Designing a minibinder against ribose 5-phosphate isomerase B

The target is bacterial ribose 5-phosphate isomerase B, an enzyme that interconverts ribose 5-phosphate and ribulose 5-phosphate. The binding site spans two helices, neighboring strands and a loop, and it mixes nonpolar patches with acidic and basic side chains.

The target's sequence is: MHHFPPISQDSTLRSMSSSRIILATDHAGYPLKEVLKQYLQGEGVDTVDIGVFSEDPVDYPEIMRRGAAAVLEYGCPGIFLGGSGNGEAMAANKVRGIRAAVVWSEETAKLARAHNDANVMCLGGRLIKPELAKKCVDIFLSTEFEGGRHEKRVKDLE

The 90-residue starting binder is: MSDKRLLRLKLMDVFFRLSKEMDEFDKLAKKSKSWKDKKVQKIAGRNMNKINDYLTKKYFDKDNKVDVDEVKSEMKKKFKELKKFILKAR

A model of the two together, with the target as the first chain:
């Protein structure tokens, strides 16, 4: 990572690196999480993988809470996966400060960011095809929150 | 910085390091001759889950009593055993 032109004490761009992503999944999302992890790492993204690491059944709410805590403490986005993504979003949204959105299309990935300032994207690993999931990840990570009329609504969620 | 926030940052650092140990193991495992065997893959995954749950539940979920040096020592020990497994598997 390059710094801005020298400032004597600076350094530094300390904005949250968009290159760090929290990954969290239950067993149903595990295969897709591995695909996305390889994809993200191949693009130079610094992944923090909360698990899980096999398809053996697990209790997803605690995993999602740990992922949510990491999203908030690192100040970086999360990609959480399950069978449909719904339970993962519900569990994540119980954590104050998380805005988790279920995404199943390029448009829902864009709007989650642009309109809702989502900091977590939830994917259904049994439902979304891997190539679409990769596109959704790219869109989610590159789309800025629009602010404006959306800002008050997002604040009211808190 | 409050003591509570410092502890959370230490726990997040441990969590980050655990994730990196998992990544390093994954790279080593995928290069081993044994990785072609799906049974080896499943056993490795189950052991990674056990390590992850043990360390995160023991230390992350009980953040007011974290001994960071103990966590790092246990992490090294558990991954050494896991690496031995994958290198010996056939």
């Amino acid at each position: 990572m390059h710094h801005f032109p020298p400032i004597s004490q600076d350094s530094t761009l300390r904005s949250m690196s968009s290159s760090r992503i929290i990954l969290a999944t239950d067993h149903a999302g595990y295969p897709l999480k591995e695909v996305l992890k390889q994809y993200l790492q191949g693009e130079g993204v610094d992944t923090v993988d909360i698990g899980v690491f096999s398809e053996d059944p697990v209790d997803y709410p605690e995993i999602m809470r740990r992922g949510a805590a990491a999203v908030l403490e690192y100040g970086c986005p999360g990609i959480f996966l399950g069978g449909s993504g719904n339970g993962e979003a519900m569990a994540a949204n119980k954590v104050r400060g998380i805005r988790a959105a279920v995404v199943w299309s390029e448009e829902t990935a864009k709007l989650a960011r642009a309109h809702n300032d989502a900091n977590v994207m939830c994917l259904g690993g049994r439902l979304i095809k891997p190539e679409l999931a990769k596109k959704c990840v790219d869109i989610f990570l590159s789309t800025e929150f629009e602010g404006g009329r959306h800002e008050k609504r997002v604040k009211d969620l808190e | 910085m409050s003591d509570k926030r410092l502890l959370r940052l230490k726990l997040m650092d441990v969590f980050f390091r655990l994730s990196k140990e998992m990544d390093e193991f994954d790279k080593l495992a995928k290069k081993s001759k044994s990785w072609k065997d799906k049974k080896v893959q499943k056993i490795a995954g189950r052991n990674m889950n056990k390590i992850n749950d043990y360390l995160t539940k023991k230390y992350f979920d009980k953040d007011n009593k974290v001994d960071v040096d103990e966590v790092k020592s246990e992490m090294k020990k558990k991954f050494k055993e896991l690496k031995k497994f994958i290198l010996k598997a056939r």

All structures and outcomes here are computed, not measured, so real binding may differ.

The binder meets the target mainly through its first two helices. The first runs from the target's E73 and Y74, across strand residues R20, D46 and V48, to K37 and Q41. The second lies against the target's loop around F53 and reaches R66. Each mutant is built on and compared with the baseline, the best design so far.

Is D to F at position 23 a neutral change for binding? No, it is predicted to be highly detrimental. The binder's D23, in the first helix, forms a salt bridge with the target's K37 and a hydrogen bond with Q41. Phenylalanine rests against Q41 but has neither the charge nor the polar atoms to keep those bonds, which probably explains the cost. D23 stays.

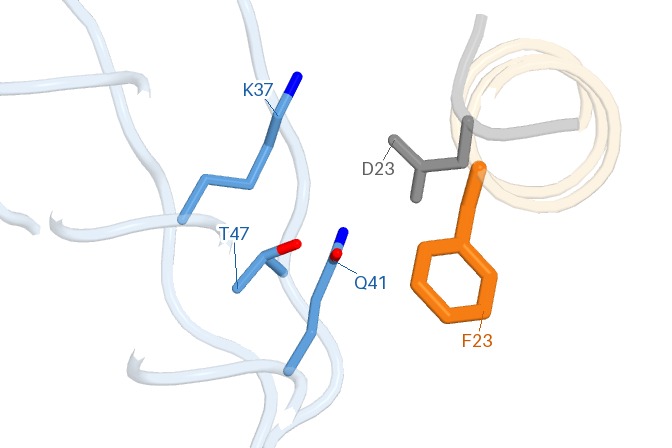
D to F at position 23, with the old side chain in gray, the new one in orange, and the target's K37, Q41 and T47 in blue. Dashes in these pictures mark polar contacts in a single prediction; some don't hold up in repeat predictions, and the text doesn't count them.

Is M to W at position 48 predicted to strengthen or weaken binding? To weaken it. Both side chains pack against the target's F53 from the second helix, and the mutant even adds a salt bridge from the binder's R5 to the target's E73. The contacts do not explain the loss, though a rigid double ring may fit less comfortably than flexible methionine. We keep M48.

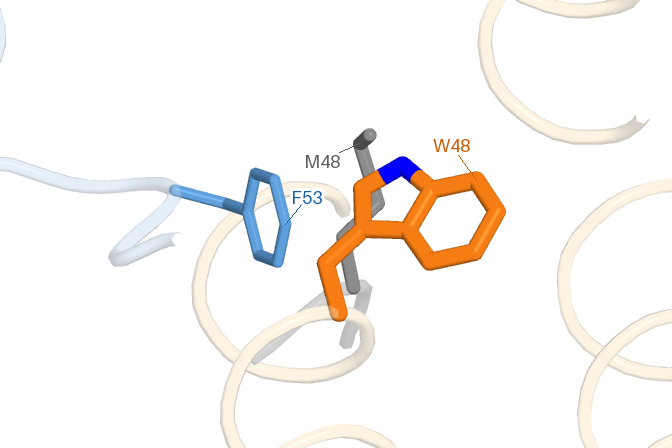
M to W at position 48, beside the target's F53.

Which direction does binding move with N to Y at position 49? Sharply downward, in the prediction. The binder's N49 lies against the target's F53 and hydrogen bonds to both its backbone and S54. With tyrosine, the complex cannot be placed reliably, so we cannot describe new contacts. A reasonable inference is that this loop suits a compact amide and has little room for a ring. The change is dropped.

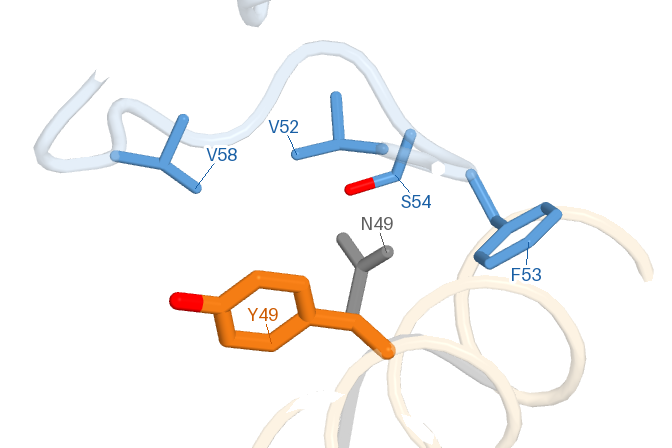
N to Y at position 49, with the target's V52, F53, S54 and V58.

After F to Y at position 16, how well does the binder bind? Probably better than before, the prediction says. In the first helix, F16 packs against the target's R20 and V48. Tyrosine preserves that packing, extends it to D46 and hydrogen bonds to that residue. The added hydroxyl seems to suit a patch where nonpolar surface borders a carboxylate. This mutant becomes the baseline.

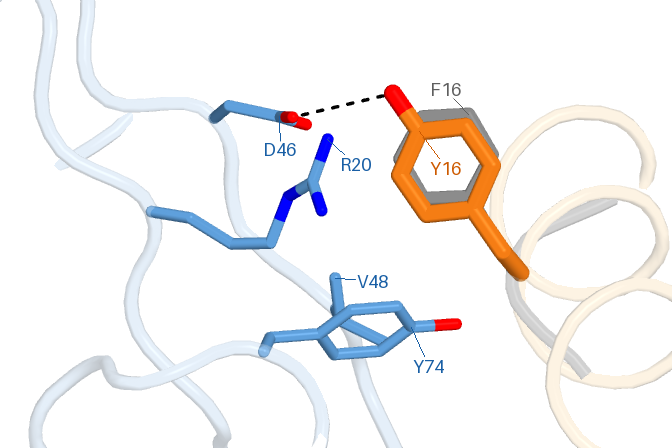
F to Y at position 16, with the target's R20, D46, V48 and Y74.

Is Y to L at position 16 neutral for binding? No, it is expected to be detrimental. Leucine still meets the target's R20 and V48, but both the packing and the hydrogen bond with D46 disappear. Since phenylalanine also falls short of tyrosine, reaching D46 looks like the useful feature. Y16 remains.

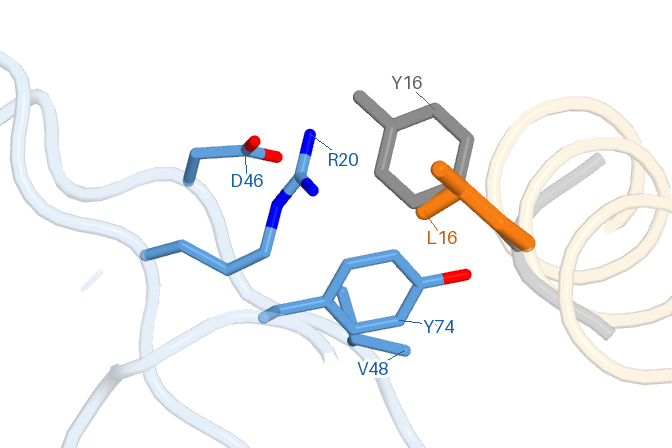
Y to L at position 16, with the target's R20, D46, V48 and Y74.

Do D to H at position 26, I to T at position 43 and D to E at position 53 together strengthen or weaken predicted binding? They strengthen it. The binder's D26 sits near the target's E34, a like charge, whereas histidine only grazes it. Position 43, in the second helix, has no consistent target contact either way. Further along that helix, D53 bridges to the target's R66 in the starting design but sits near the acidic E62 in the current baseline. The longer E53 makes the salt bridge with R66.

Elsewhere, the binder's R8 regains its starting salt bridge with the target's E73, and S19 adds contacts with the target's T47 backbone and D49. Better charge matching is a plausible explanation, but no single change can take the credit. All three enter the baseline.

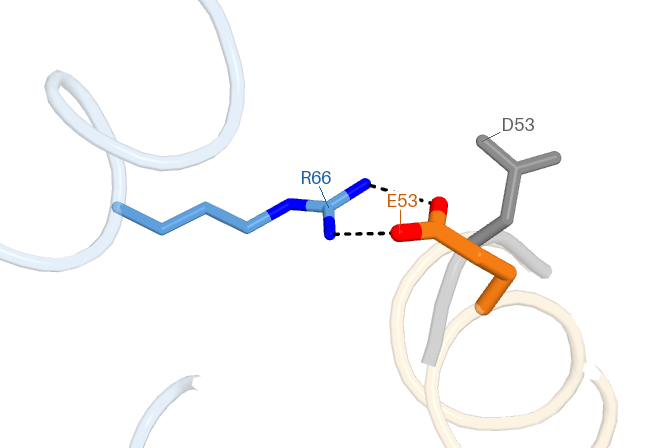
D to E at position 53, with the target's R66.

Which way does binding move with S to N at position 19? Downward, by prediction. The binder's S19, in the first helix, sits against the target's V48 and D49 and hydrogen bonds to the backbone of T47 and D49. Asparagine keeps all but the T47 bond. The binder's F15 gains contact with the target's V48, while M12 loses the target's A69, suggesting that the larger side chain nudges the helix. Serine stays.

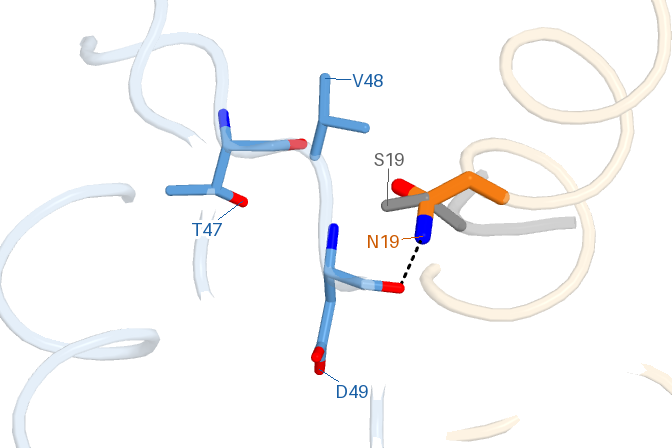
S to N at position 19, with the target's T47, V48 and D49.

After L to M at position 9, M to Q at position 12 and Y to L at position 16, how well does the binder bind? It is expected to bind less well. All three lie in the first helix. Position 9 loses its packing on the target's E73. Where M12 covers the target's A69, A70, E73 and Y74, glutamine keeps only Y74, through packing and a backbone hydrogen bond. L16 merely brushes its neighbors and makes no bond to D46. That leucine is already unfavorable alone, so we cannot tell what the other two changes cost. None is kept.

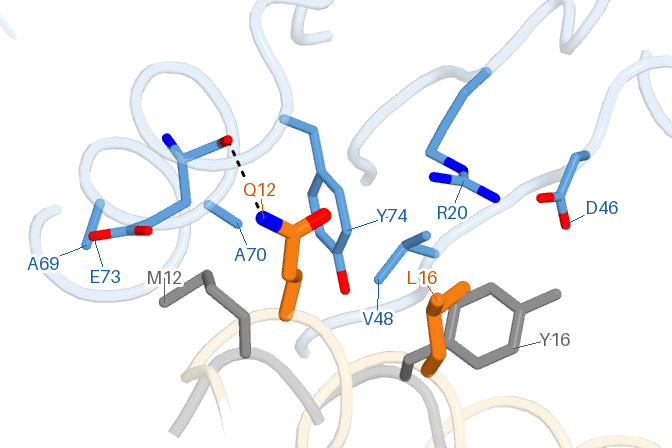
M to Q at position 12 and Y to L at position 16, with the target's R20, D46, V48, A69, A70, E73 and Y74.

Is the combination of D to V at position 13, M to Y at position 48 and K to Y at position 72 neutral? No, predicted binding falls steeply. Position 13, in the first helix, loses a faint touch with the target's Y74, and position 72, in the third, has no lasting target contact with either residue. Y48 packs on the target's F53, as methionine does.

Around them, the binder's N49 loses its packing on F53, S19 loses some strand contacts, and D23 comes near the target's like-charged D49, although N52 and T56 gain contacts with the target's R66 and E62, respectively. The result echoes tryptophan at position 48, but the blame cannot be assigned to one change. The baseline stands.

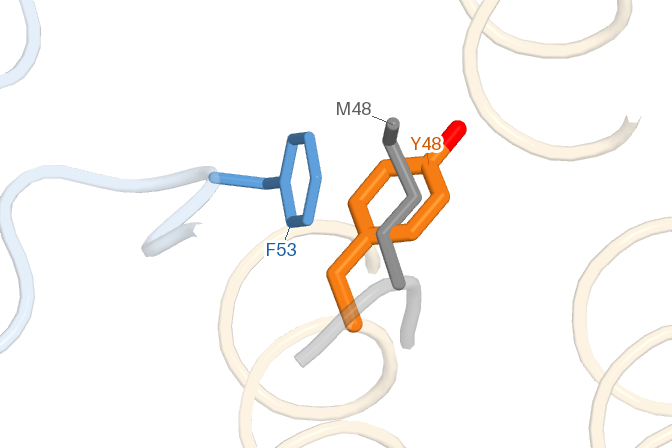
M to Y at position 48, beside the target's F53.

Is L to E at position 7 predicted to strengthen or weaken binding? To strengthen it. Neither residue makes steady contact with the target from this spot in the first helix. The binder's F60, in a loop after the second helix, gains packing on the target's R65 and A69, while S19 loses its bond to the target's T47 and R46 its packing on the target's D56. The benefit is presumably indirect, perhaps through how the helices settle. E7 joins the baseline.

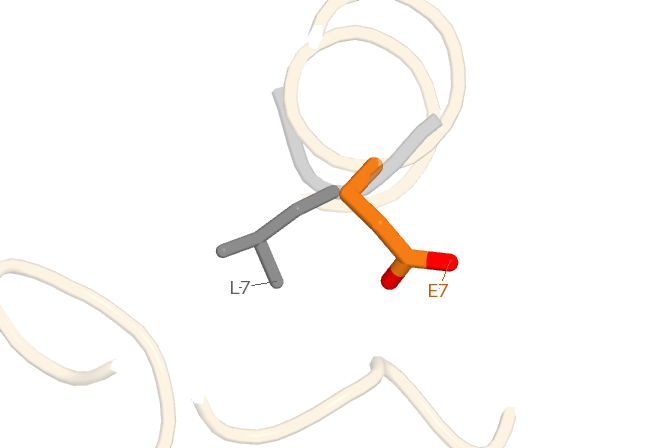
L to E at position 7, with no target residue near enough to draw.

Which direction does binding move with G to Q at position 45? Nowhere much; the prediction stays about flat. The binder's G45, in the second helix, scarcely reaches the target's F53 and S54. Glutamine packs on S54 and hydrogen bonds to Y30. A new bond need not bring a gain, possibly because it costs a flexible side chain its freedom and its contact with water. G45 is retained.

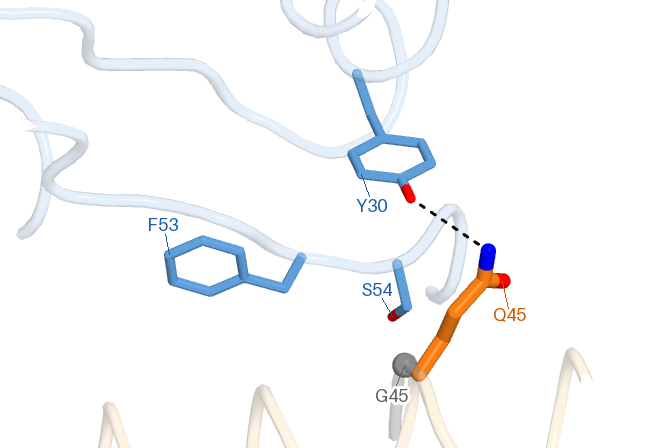
G to Q at position 45, with the target's Y30, F53 and S54.

After S to G at position 34, how well does the binder bind? Probably about as well as before, according to the prediction. This binder loop position has no regular contact with the target as either residue, which fits the lack of effect. The baseline keeps serine.

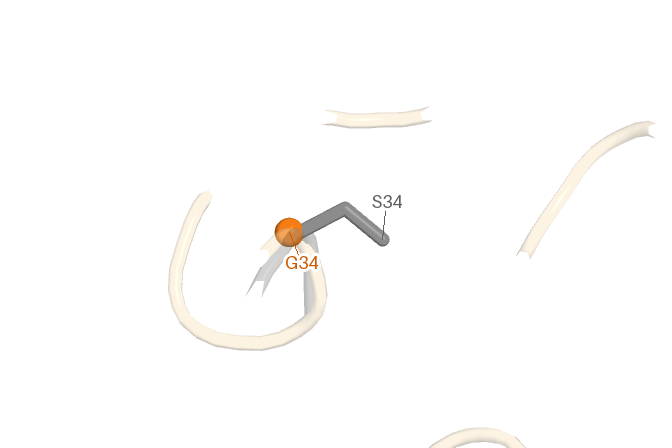
S to G at position 34, with no target residue close enough to show.

Is L to E at position 11 a neutral change? No, it is predicted to be detrimental. As at position 7, neither residue contacts the target consistently. Here, though, the binder's F60 loses the target's R65 and A69, and T56 loses its hydrogen bond to the target's R66, while R46 regains packing on the target's D56. L11 may help hold the binder's helices together, a job that a charged residue would do poorly. Leucine stays.

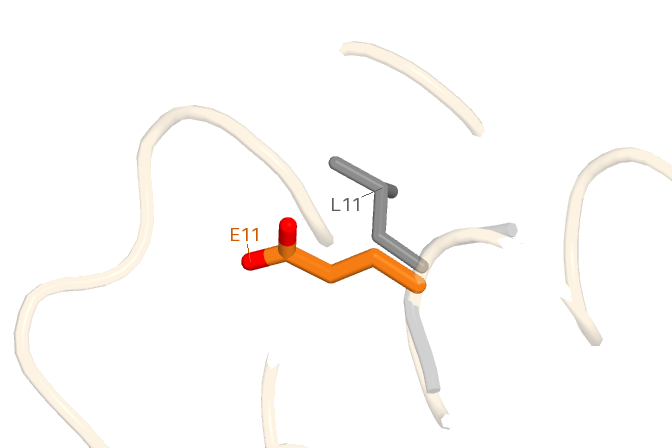
L to E at position 11, with no target residue within drawing range.

Does M to H at position 12 strengthen or weaken predicted binding? It weakens it. Histidine keeps the packing on the target's E73 and Y74 and the backbone hydrogen bond to Y74, but loses A69 and A70. The binder's T56 also loses its bond to the target's R66, and F60 its contact with R65. Like glutamine earlier, histidine misses the two alanines, so this patch appears to suit a flexible, nonpolar chain. M12 remains.

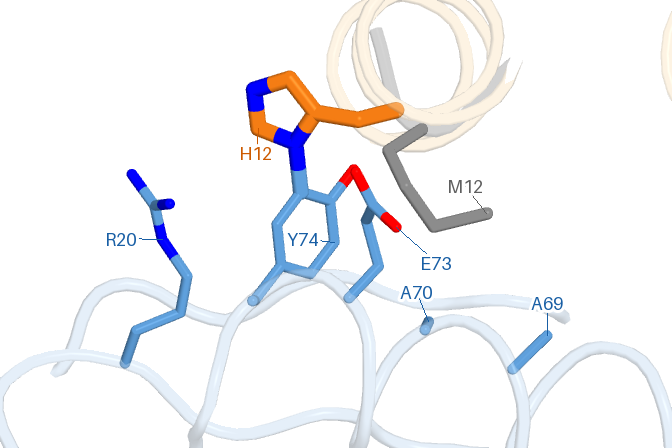
M to H at position 12, with the target's R20, A69, A70, E73 and Y74.

Which way does binding move with S to N at position 19, now on the baseline carrying E7? Far downward, in the prediction. Both residues pack on the target's V48 and D49 and bond to the D49 backbone. The differences lie elsewhere: the binder's M12, F15 and Y16 lose the target's A69, R66 and R20, respectively, while R46 regains packing on D56. The T47 bond is already absent from this baseline, so its loss cannot explain both results. Extra bulk displacing the first helix could. We keep S19.

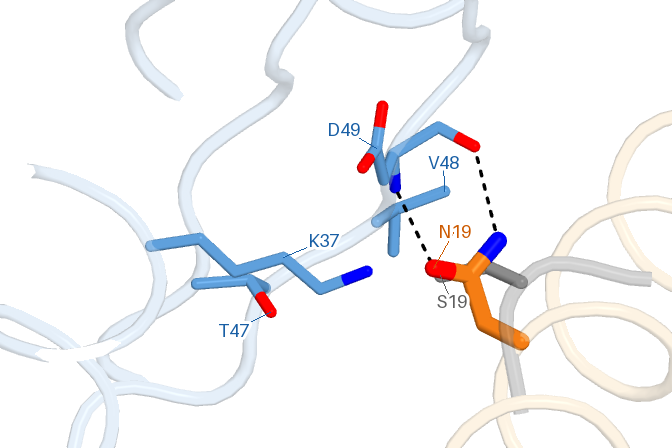
S to N at position 19, with the target's K37, T47, V48 and D49.

After K to S at position 57, how well does the binder bind? It is predicted to bind much less well. The binder's K57, in the second helix, only skims the target's E62 and R66, and serine makes no steady contact. The binder's R46, N52 and T56 gain contacts, but its first helix loses the R8 salt bridge to the target's E73, the F15 packing on I50 and the S19 packing on D49. Lysine may offset the charge of E62 or support the binder's shape, though its own contacts hardly explain so large a drop. K57 stays.

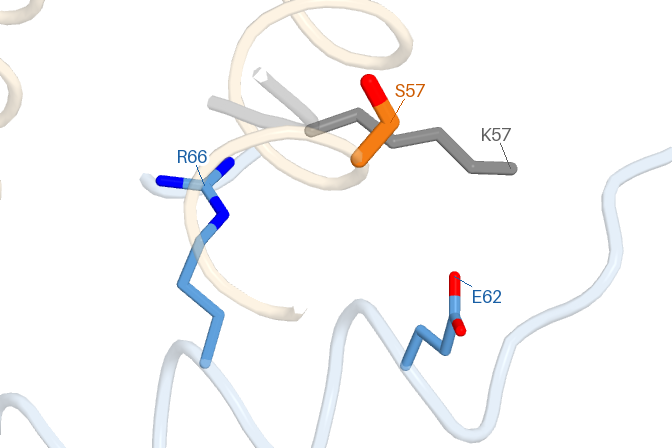
K to S at position 57, with the target's E62 and R66.

Is H to I at position 26 neutral for binding? Yes, roughly neutral in the prediction. The binder's H26 lightly touches the target's Y30 and E34, and isoleucine has no persistent contact, while the binder's R46 regains packing on the target's D56. Histidine thus seems to contribute little directly. The baseline is unchanged.

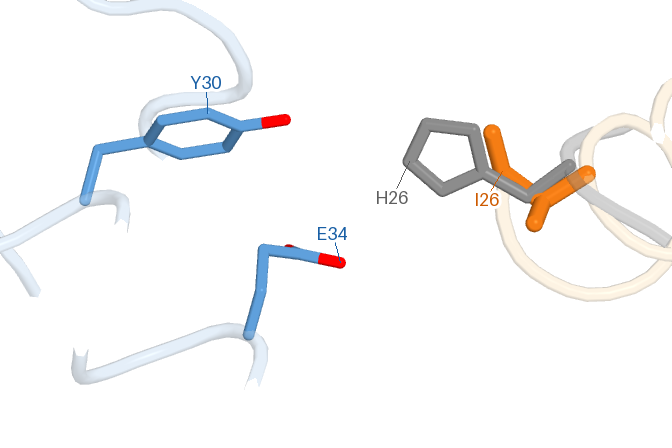
H to I at position 26, with the target's Y30 and E34.

The best design overall carries L to E at position 7, F to Y at position 16, D to H at position 26, I to T at position 43 and D to E at position 53. It is predicted to bind far better than the starting binder, with a confidently modelled interface.

Its sequence is: MSDKRLERLKLMDVFYRLSKEMDEFHKLAKKSKSWKDKKVQKTAGRNMNKINEYLTKKYFDKDNKVDVDEVKSEMKKKFKELKKFILKAR

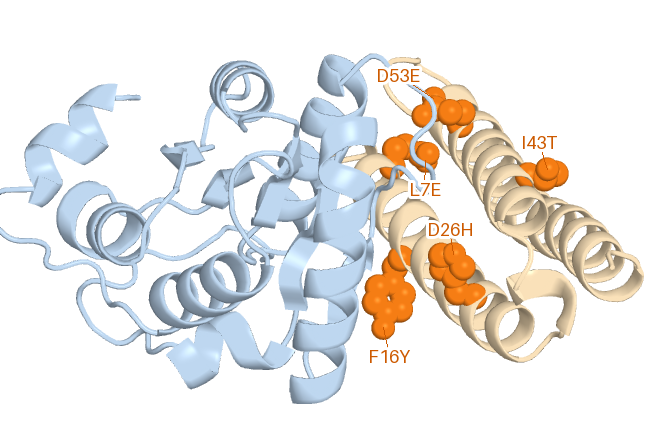
The final complex, with the target in pale blue, the binder in pale orange and the side chains that differ from the start as orange spheres.

So what does this target want from a binder? Along the first helix, the predictions favor flexible, nonpolar methionine at position 12 against the target's A69, A70, E73 and Y74, and tyrosine at 16 to cover R20 and V48 while bonding to D46. They favor a small serine at 19 against the strand and an aspartate at 23 for the target's K37 and Q41. The binder's R5 and R8 pair with the target's E73, K20 pairs with D46, and F15 packs on I50 and R66, though these positions are not varied.

On the second helix, the predictions favor methionine at 48 and a compact asparagine at 49 against the target's F53, which the binder's M22 and N52 also contact. The binder's R46 pairs with the target's D56, while E53, T56 and the loop residue F60 gather around the target's R66. The evidence for E53, and for removing the acid at 26, comes only from a combined mutant. Away from the main contacts, the predictions favor glutamate at 7, leucine at 11 and lysine at 57, while positions 26, 34 and 45 tolerate the single changes tried. They weigh against large rings at 23, 48 and 49, polar replacements at 12, leucine at 16 and extra bulk at 19.